Q: The target is a nucleotidyltransferase domain-containing protein from the Bacillus cereus group: MNEKAQKELHTLVKQITNTNQEVVKVILFGSYAYGSPNEDSDFDLCVLVNDTVENVREIRKQIHLSVYEIMETPIDLMVYQVSKFKARASNVVTLEYKIDKEGVVLHGEQ

The starting minibinder is: QRLREDEFSPYELRVYNELREKYRAFVRENGKLSSREKRAKAREIISKAYERYDGVDFSVSEFLFDMELLEQQ

Modelled complex:
Amino acid sequence: MNEKAQKELHTLVKQITNTNQEVVKVILFGSYAYGSPNEDSDFDLCVLVNDTVENVREIRKQIHLSVYEIMETPIDLMVYQVSKFKARASNVVTLEYKIDKEGVVLHGEQ
Amino acid sequence: QRLREDEFSPYELRVYNELREKYRAFVRENGKLSSREKRAKAREIISKAYERYDGVDFSVSEFLFDMELLEQQ
Repeated sequence: MNEKAQKELHTLVKQITNTNQEVVKVILFGSYAYGSPNEDSDFDLCVLVNDTVENVREIRKQIHLSVYEIMETPIDLMVYQVSKFKARASNVVTLEYKIDKEGVVLHGEQ
Repeated sequence: QRLREDEFSPYELRVYNELREKYRAFVRENGKLSSREKRAKAREIISKAYERYDGVDFSVSEFLFDMELLEQQ
């Protein structure tokens, strides 16, 4: 991953975590984490939020809004409560398993 | 399990299935598509759905994961 993308990603993760207190963990997946990104590639971010969050789709919208004005590379967000992510990631045929196994933790404890 | 479909409301699932049909039609009509071209179309479809339908917001990566599993069958 080139230096520009690394700086942009760092800025995005800081904004997400500073403005959305429910966020516990941010994991990079997809081409920037384990593939060959190109000029049209998105930042694929898996965001884990506290289990007390009731509506993850609303939180996903709020996270997008928090970075809307600063993002240059398109972002694809997948948002989960921690416990629900863990449950799905225990099944090897899911995308969540691959994220958990091969993703790059950008924020939060491993 | 391919997708979090069991977490969609009936409304969200109906919209999601509409998007799947649009994507499949595009792929069928356009033959040999690169991964880059497929992702660009999926992003377009999902972005338009976000603008057109109230309360829907789908992940491009999750959508593509589901669609690519169907293509391998």

Where do they meet?

A: The target offers an acidic patch (Asp40, Asp42, Asp44, Asp76), basic Arg57, Arg60 and Arg88, and hydrophobic surfaces at Phe29, Met78 and Val93 to Leu95. All structures and binding effects here are a prediction model's plausible estimates, not measurements.

Q: With that binder as the template, what about arginine 36 to asparagine, arginine 43 to tyrosine and glutamate 62 to aspartate?

A: The mutant underperforms in silico and cannot be placed reliably. Both arginines pair with target carboxylates in the template, so losing their charge may contribute.

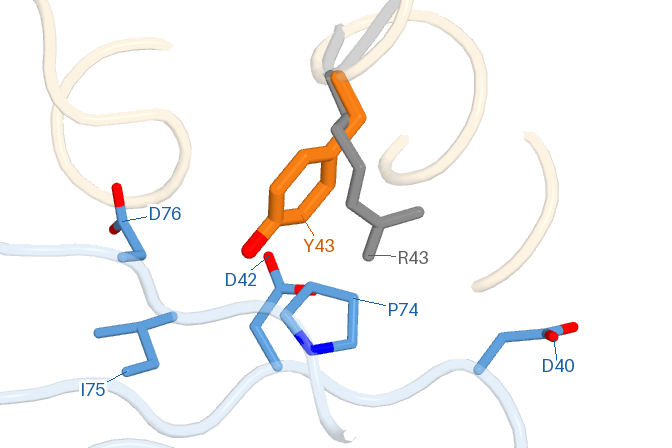
Arginine 43 to tyrosine on the template's pose near target Asp40 and Asp42, with the old side chain gray, the new orange and the target blue. In every panel, a dashed line is a polar contact in that particular model; the text goes by what most predictions agree on, which may be fewer bonds.

Q: Glutamate 7 to glutamine, arginine 20 to isoleucine and phenylalanine 65 to histidine?

A: These are predicted to be harmless, without gain, so the template stays. His65 keeps the packing against target Thr94 and Leu95 and adds hydrogen bonds to the nearby backbone.

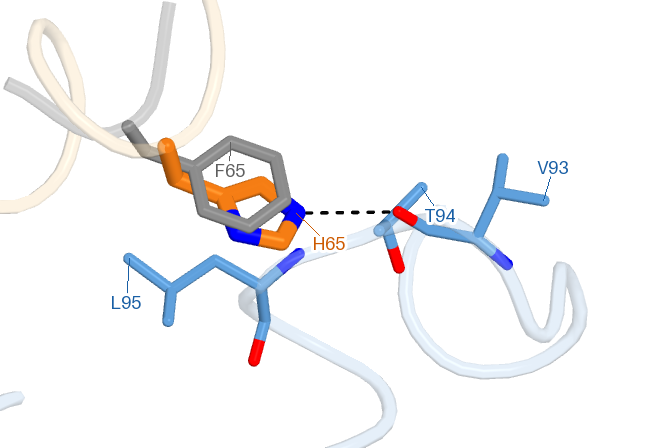
Phenylalanine 65 to histidine beside target Val93, Thr94 and Leu95.

Q: Glutamine 1 to glutamate, arginine 4 to tryptophan, aspartate 57 to tyrosine and serine 59 to glutamine?

A: Together they are predicted to weaken binding. The template's Arg4, Asp57 and Ser59 engage target Tyr80, Arg60 and Asp76 respectively, but the mutant's placement is too uncertain to show what replaces that.

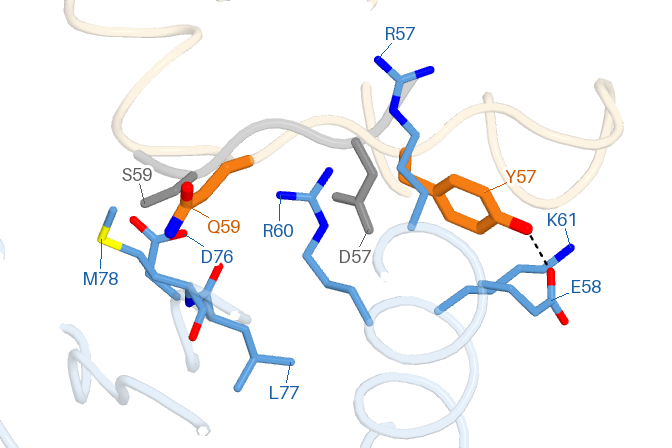
Aspartate 57 to tyrosine and serine 59 to glutamine near target Arg60 and Asp76.

Q: Glutamate 7 to aspartate, glutamate 12 to asparagine and arginine 39 to leucine?

A: This set is predicted to be harmful, and no dependable pose emerges. It probably costs the salt bridges from Glu12 to target Arg57 and from Arg39 to the acidic patch.

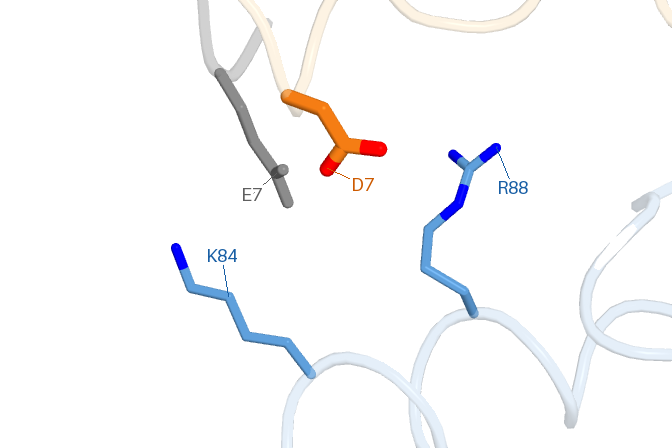
Glutamate 7 to aspartate near target Lys84 and Arg88.

Q: Leucine 3 to phenylalanine, glutamate 12 to proline and tyrosine 50 to phenylalanine?

A: The mutant underperforms in silico, with its docking unresolved. Proline cannot form Glu12's salt bridge to target Arg57 and may disturb the binder's first helix.

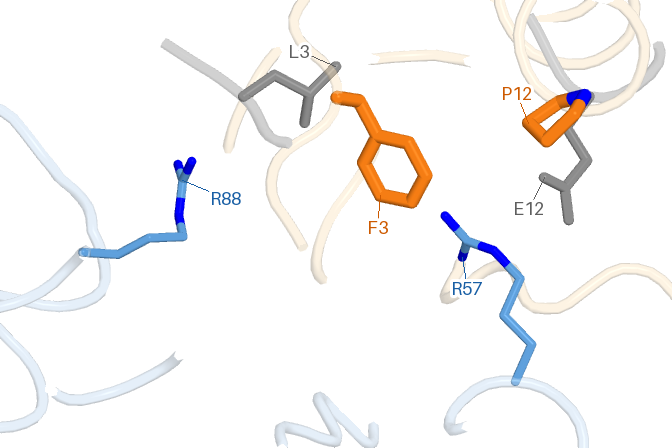
Leucine 3 to phenylalanine and glutamate 12 to proline on the template's pose, near target Arg88 and Arg57.

Q: What about aspartate 57 to tyrosine alone?

A: It is predicted to be neutral and is not kept. This loop residue gives up its salt bridge to target Arg60 but still lies against it, and new contacts with target Leu77 may compensate.

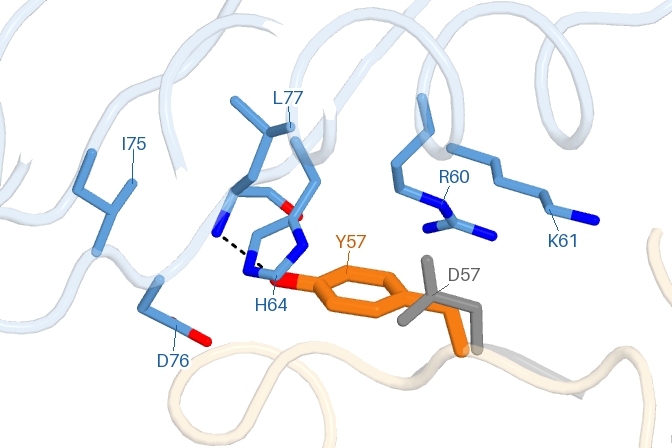
Aspartate 57 to tyrosine beside target Arg60 and Leu77.

Q: Glutamate 62 to glutamine?

A: Predicted binding hardly changes, and the template stands. Gln62, in the third helix, still rests on target Met78. Removing the negative charge near target Glu96 is apparently not enough.

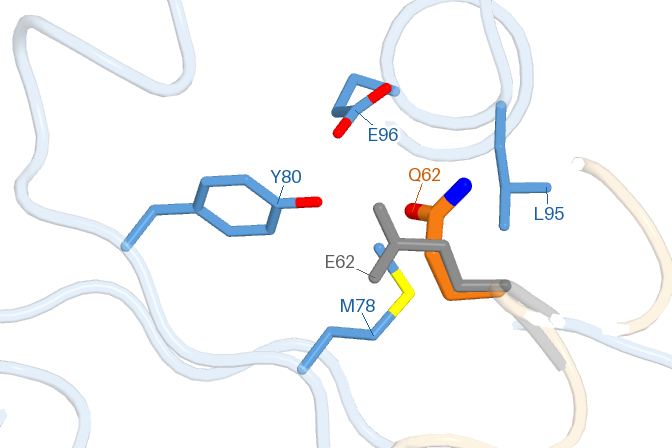
Glutamate 62 to glutamine near target Met78 and Glu96.

Q: And glutamate 62 to alanine?

A: That is predicted to strengthen binding, and it becomes the template. Ala62 retains contact with target Met78, while binder Arg4 pairs with target Glu96 and binder Glu7 reaches target Tyr80. Since glutamine also removes the charge, small size probably matters.

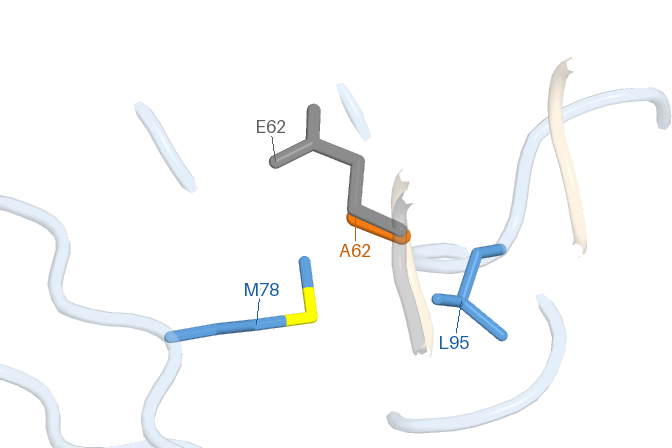
Glutamate 62 to alanine beside target Met78 and Leu95.

Q: Serine 9 to threonine, glutamate 29 to alanine, glycine 55 to asparagine and serine 61 to alanine?

A: The mutant outperforms in silico, and all four carry forward. Only position 61 has steady contacts: alanine loses serine's side-chain hydrogen bonds to target Asp44 and Asp76, keeping the backbone bond to Asp76 and the packing on target Phe29. A methyl group may suit that ring, but its contribution is not isolated.

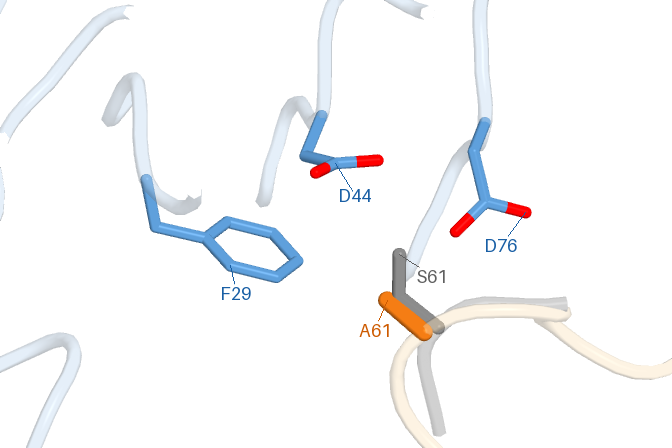
Serine 61 to alanine among target Phe29, Asp44 and Asp76.

Q: Arginine 20 to isoleucine, tyrosine 50 to lysine and asparagine 55 back to glycine?

A: These are predicted to be helpful and enter the template. None touches the target consistently, before or after, so contacts do not explain the gain.

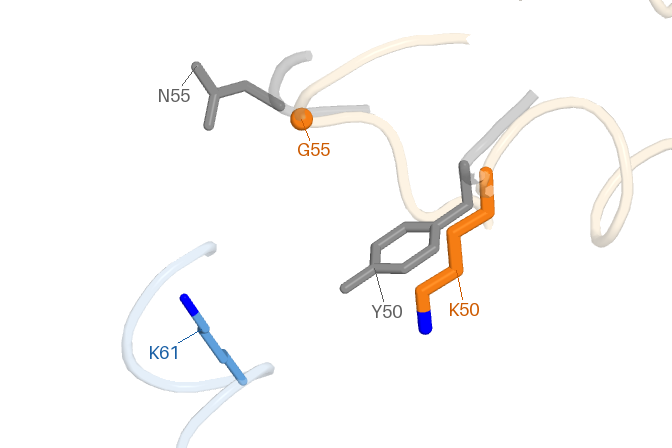
Asparagine 55 to glycine and tyrosine 50 to lysine, with target Lys61.

Q: Phenylalanine 58 to tyrosine, alanine 61 to lysine and alanine 62 to asparagine?

A: They are predicted to weaken binding greatly, leaving no trustworthy pose. The alanines sit against target Phe29 and Met78, where larger polar side chains may fit poorly.

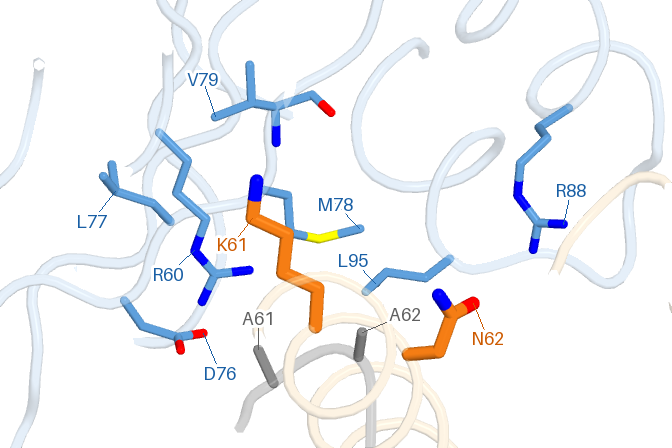
Alanine 61 to lysine and alanine 62 to asparagine on the template's pose, near target Asp76 and Met78.

Q: Glutamate 7 to isoleucine, arginine 43 to lysine and phenylalanine 65 to tryptophan?

A: This mutant outperforms in silico and takes over as the template. Ile7 lies against target Tyr80 and Arg88, removing a negative charge near target Glu96. Lys43 keeps the salt bridge to target Asp42 but loses the bond to Asp40's backbone. Trp65 adds a hydrogen bond to target Val93's backbone and reaches target Lys98. The mutations may share the credit.

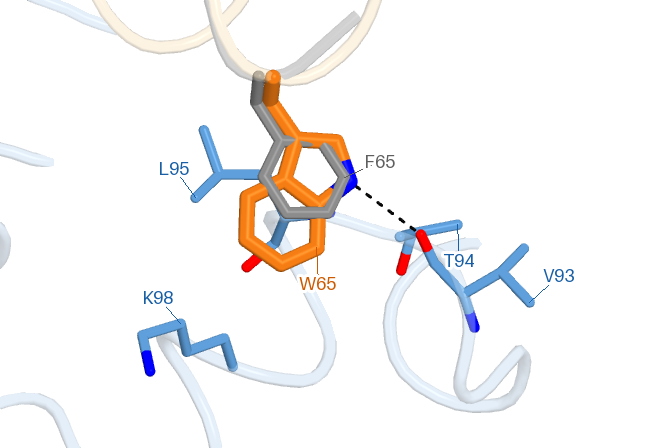
Phenylalanine 65 to tryptophan beside target Val93, Thr94, Leu95 and Lys98.

Q: Isoleucine 7 to tyrosine, serine 59 to asparagine, alanine 61 to histidine and tryptophan 65 to phenylalanine?

A: The combination is predicted to be harmful. His61 gains a hydrogen bond to target Tyr34, but Phe65 loses target Val93 and Lys98, and binder Arg36 and Arg39 lose salt bridges to target Asp40 and Asp42. The losses seem to dominate.

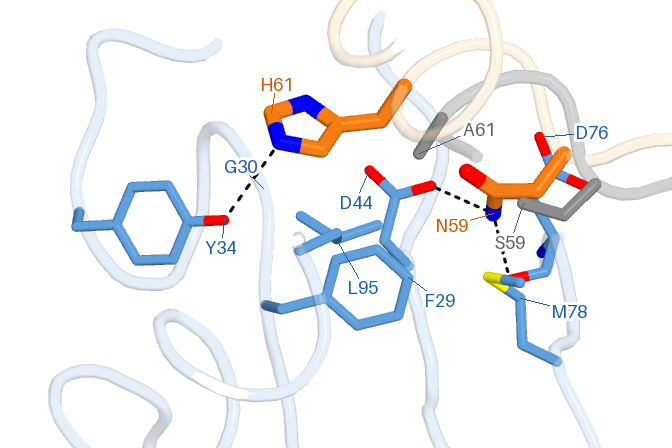
Serine 59 to asparagine and alanine 61 to histidine near target Phe29, Tyr34 and Asp76.

Q: Threonine 9 to tryptophan, aspartate 57 to glutamine and valine 60 to lysine?

A: In silico, this underperforms by a wide margin. Gln57 loses the salt bridge to target Arg60 and the bond to target His64. Binder Lys60 pairs with target Asp42 while binder Arg39 loses both Asp42 and Asp44, suggesting the cations compete.

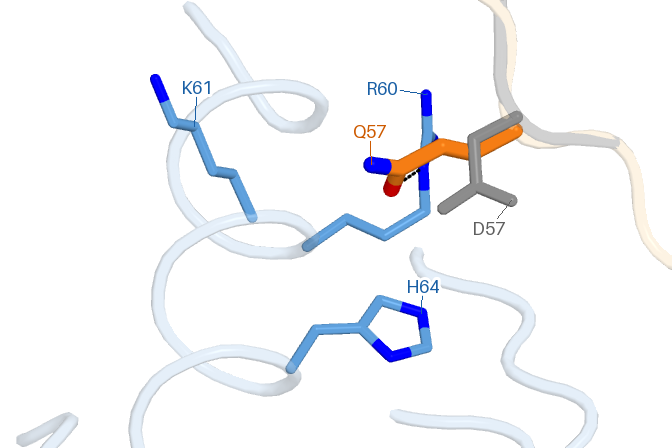
Aspartate 57 to glutamine near target Arg60 and His64.

Q: Aspartate 6 to glutamate, serine 59 to threonine and leucine 69 to asparagine?

A: These are predicted to weaken binding. Thr59 trades a hydrogen bond with target Asp76 for bonds to target Arg60 and Leu77, Glu6 lets go of target Arg88, and binder Ala62 leaves target Met78. Any of these could contribute.

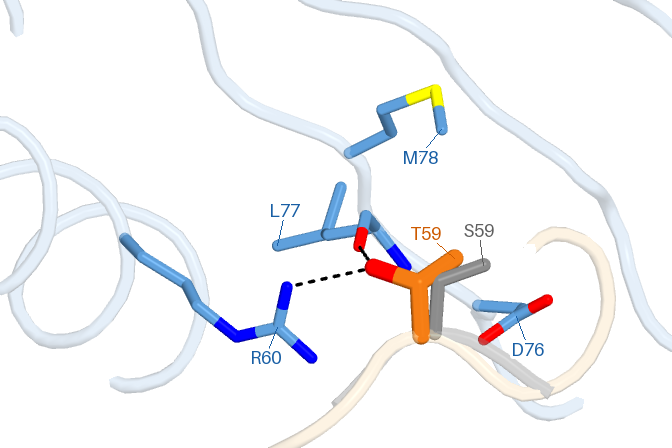
Serine 59 to threonine among target Arg60, Asp76, Leu77 and Met78.

Q: Aspartate 6 to phenylalanine?

A: That mutation is predicted to be harmful. Asp6 packs and pairs with target Arg88, whereas Phe6 only grazes target Lys84, so the lost pairing is a likely cause.

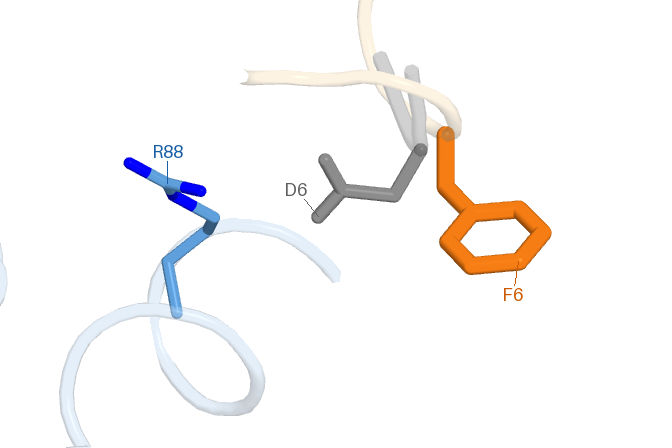
Aspartate 6 to phenylalanine near target Arg88.

Q: Which design comes out best?

A: The template that gains Ile7, Lys43 and Trp65, and also carries Thr9, Ile20, Ala29, Lys50, Ala61 and Ala62. It far outperforms the start in silico, with a confidently predicted interface: QRLREDIFTPYELRVYNELIEKYRAFVRANGKLSSREKRAKAKEIISKAKERYDGVDFSVAAFLWDMELLEQQ

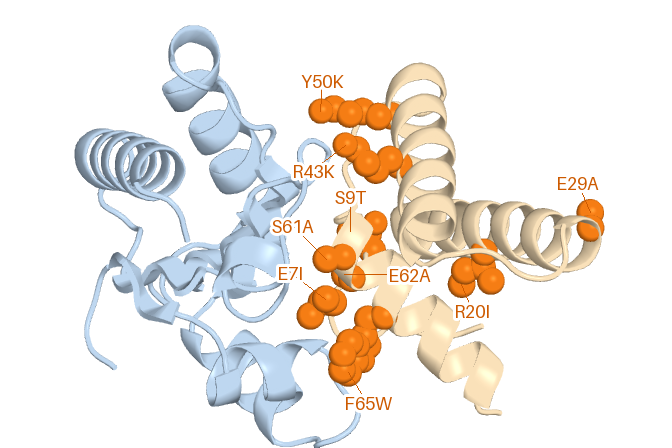
The final complex, with the target pale blue, the binder pale orange and side chains that differ from the start as orange spheres.

Q: So what does this target want from a binder?

A: The predictions favor matched charges: cations at binder positions 36, 39 and 43 facing the acidic patch, and carboxylates at 6, 12 and 57 facing target Arg88, Arg57 and Arg60, though tyrosine is tolerated at 57. They favor small residues in the center, with Ser59 bonding to target Asp76 and alanines at 61 and 62 against target Phe29 and Met78. Hydrophobic Ile7 on target Tyr80 and a large aromatic, Trp65, along target Val93 to Lys98 complete the interface.

They disfavor stripping those charges, adding bulk at 59, 61 or 62, or placing a rival cation at 60. Only positions 6, 57 and 62 are mutated alone, so the other preferences are inferred from combinations.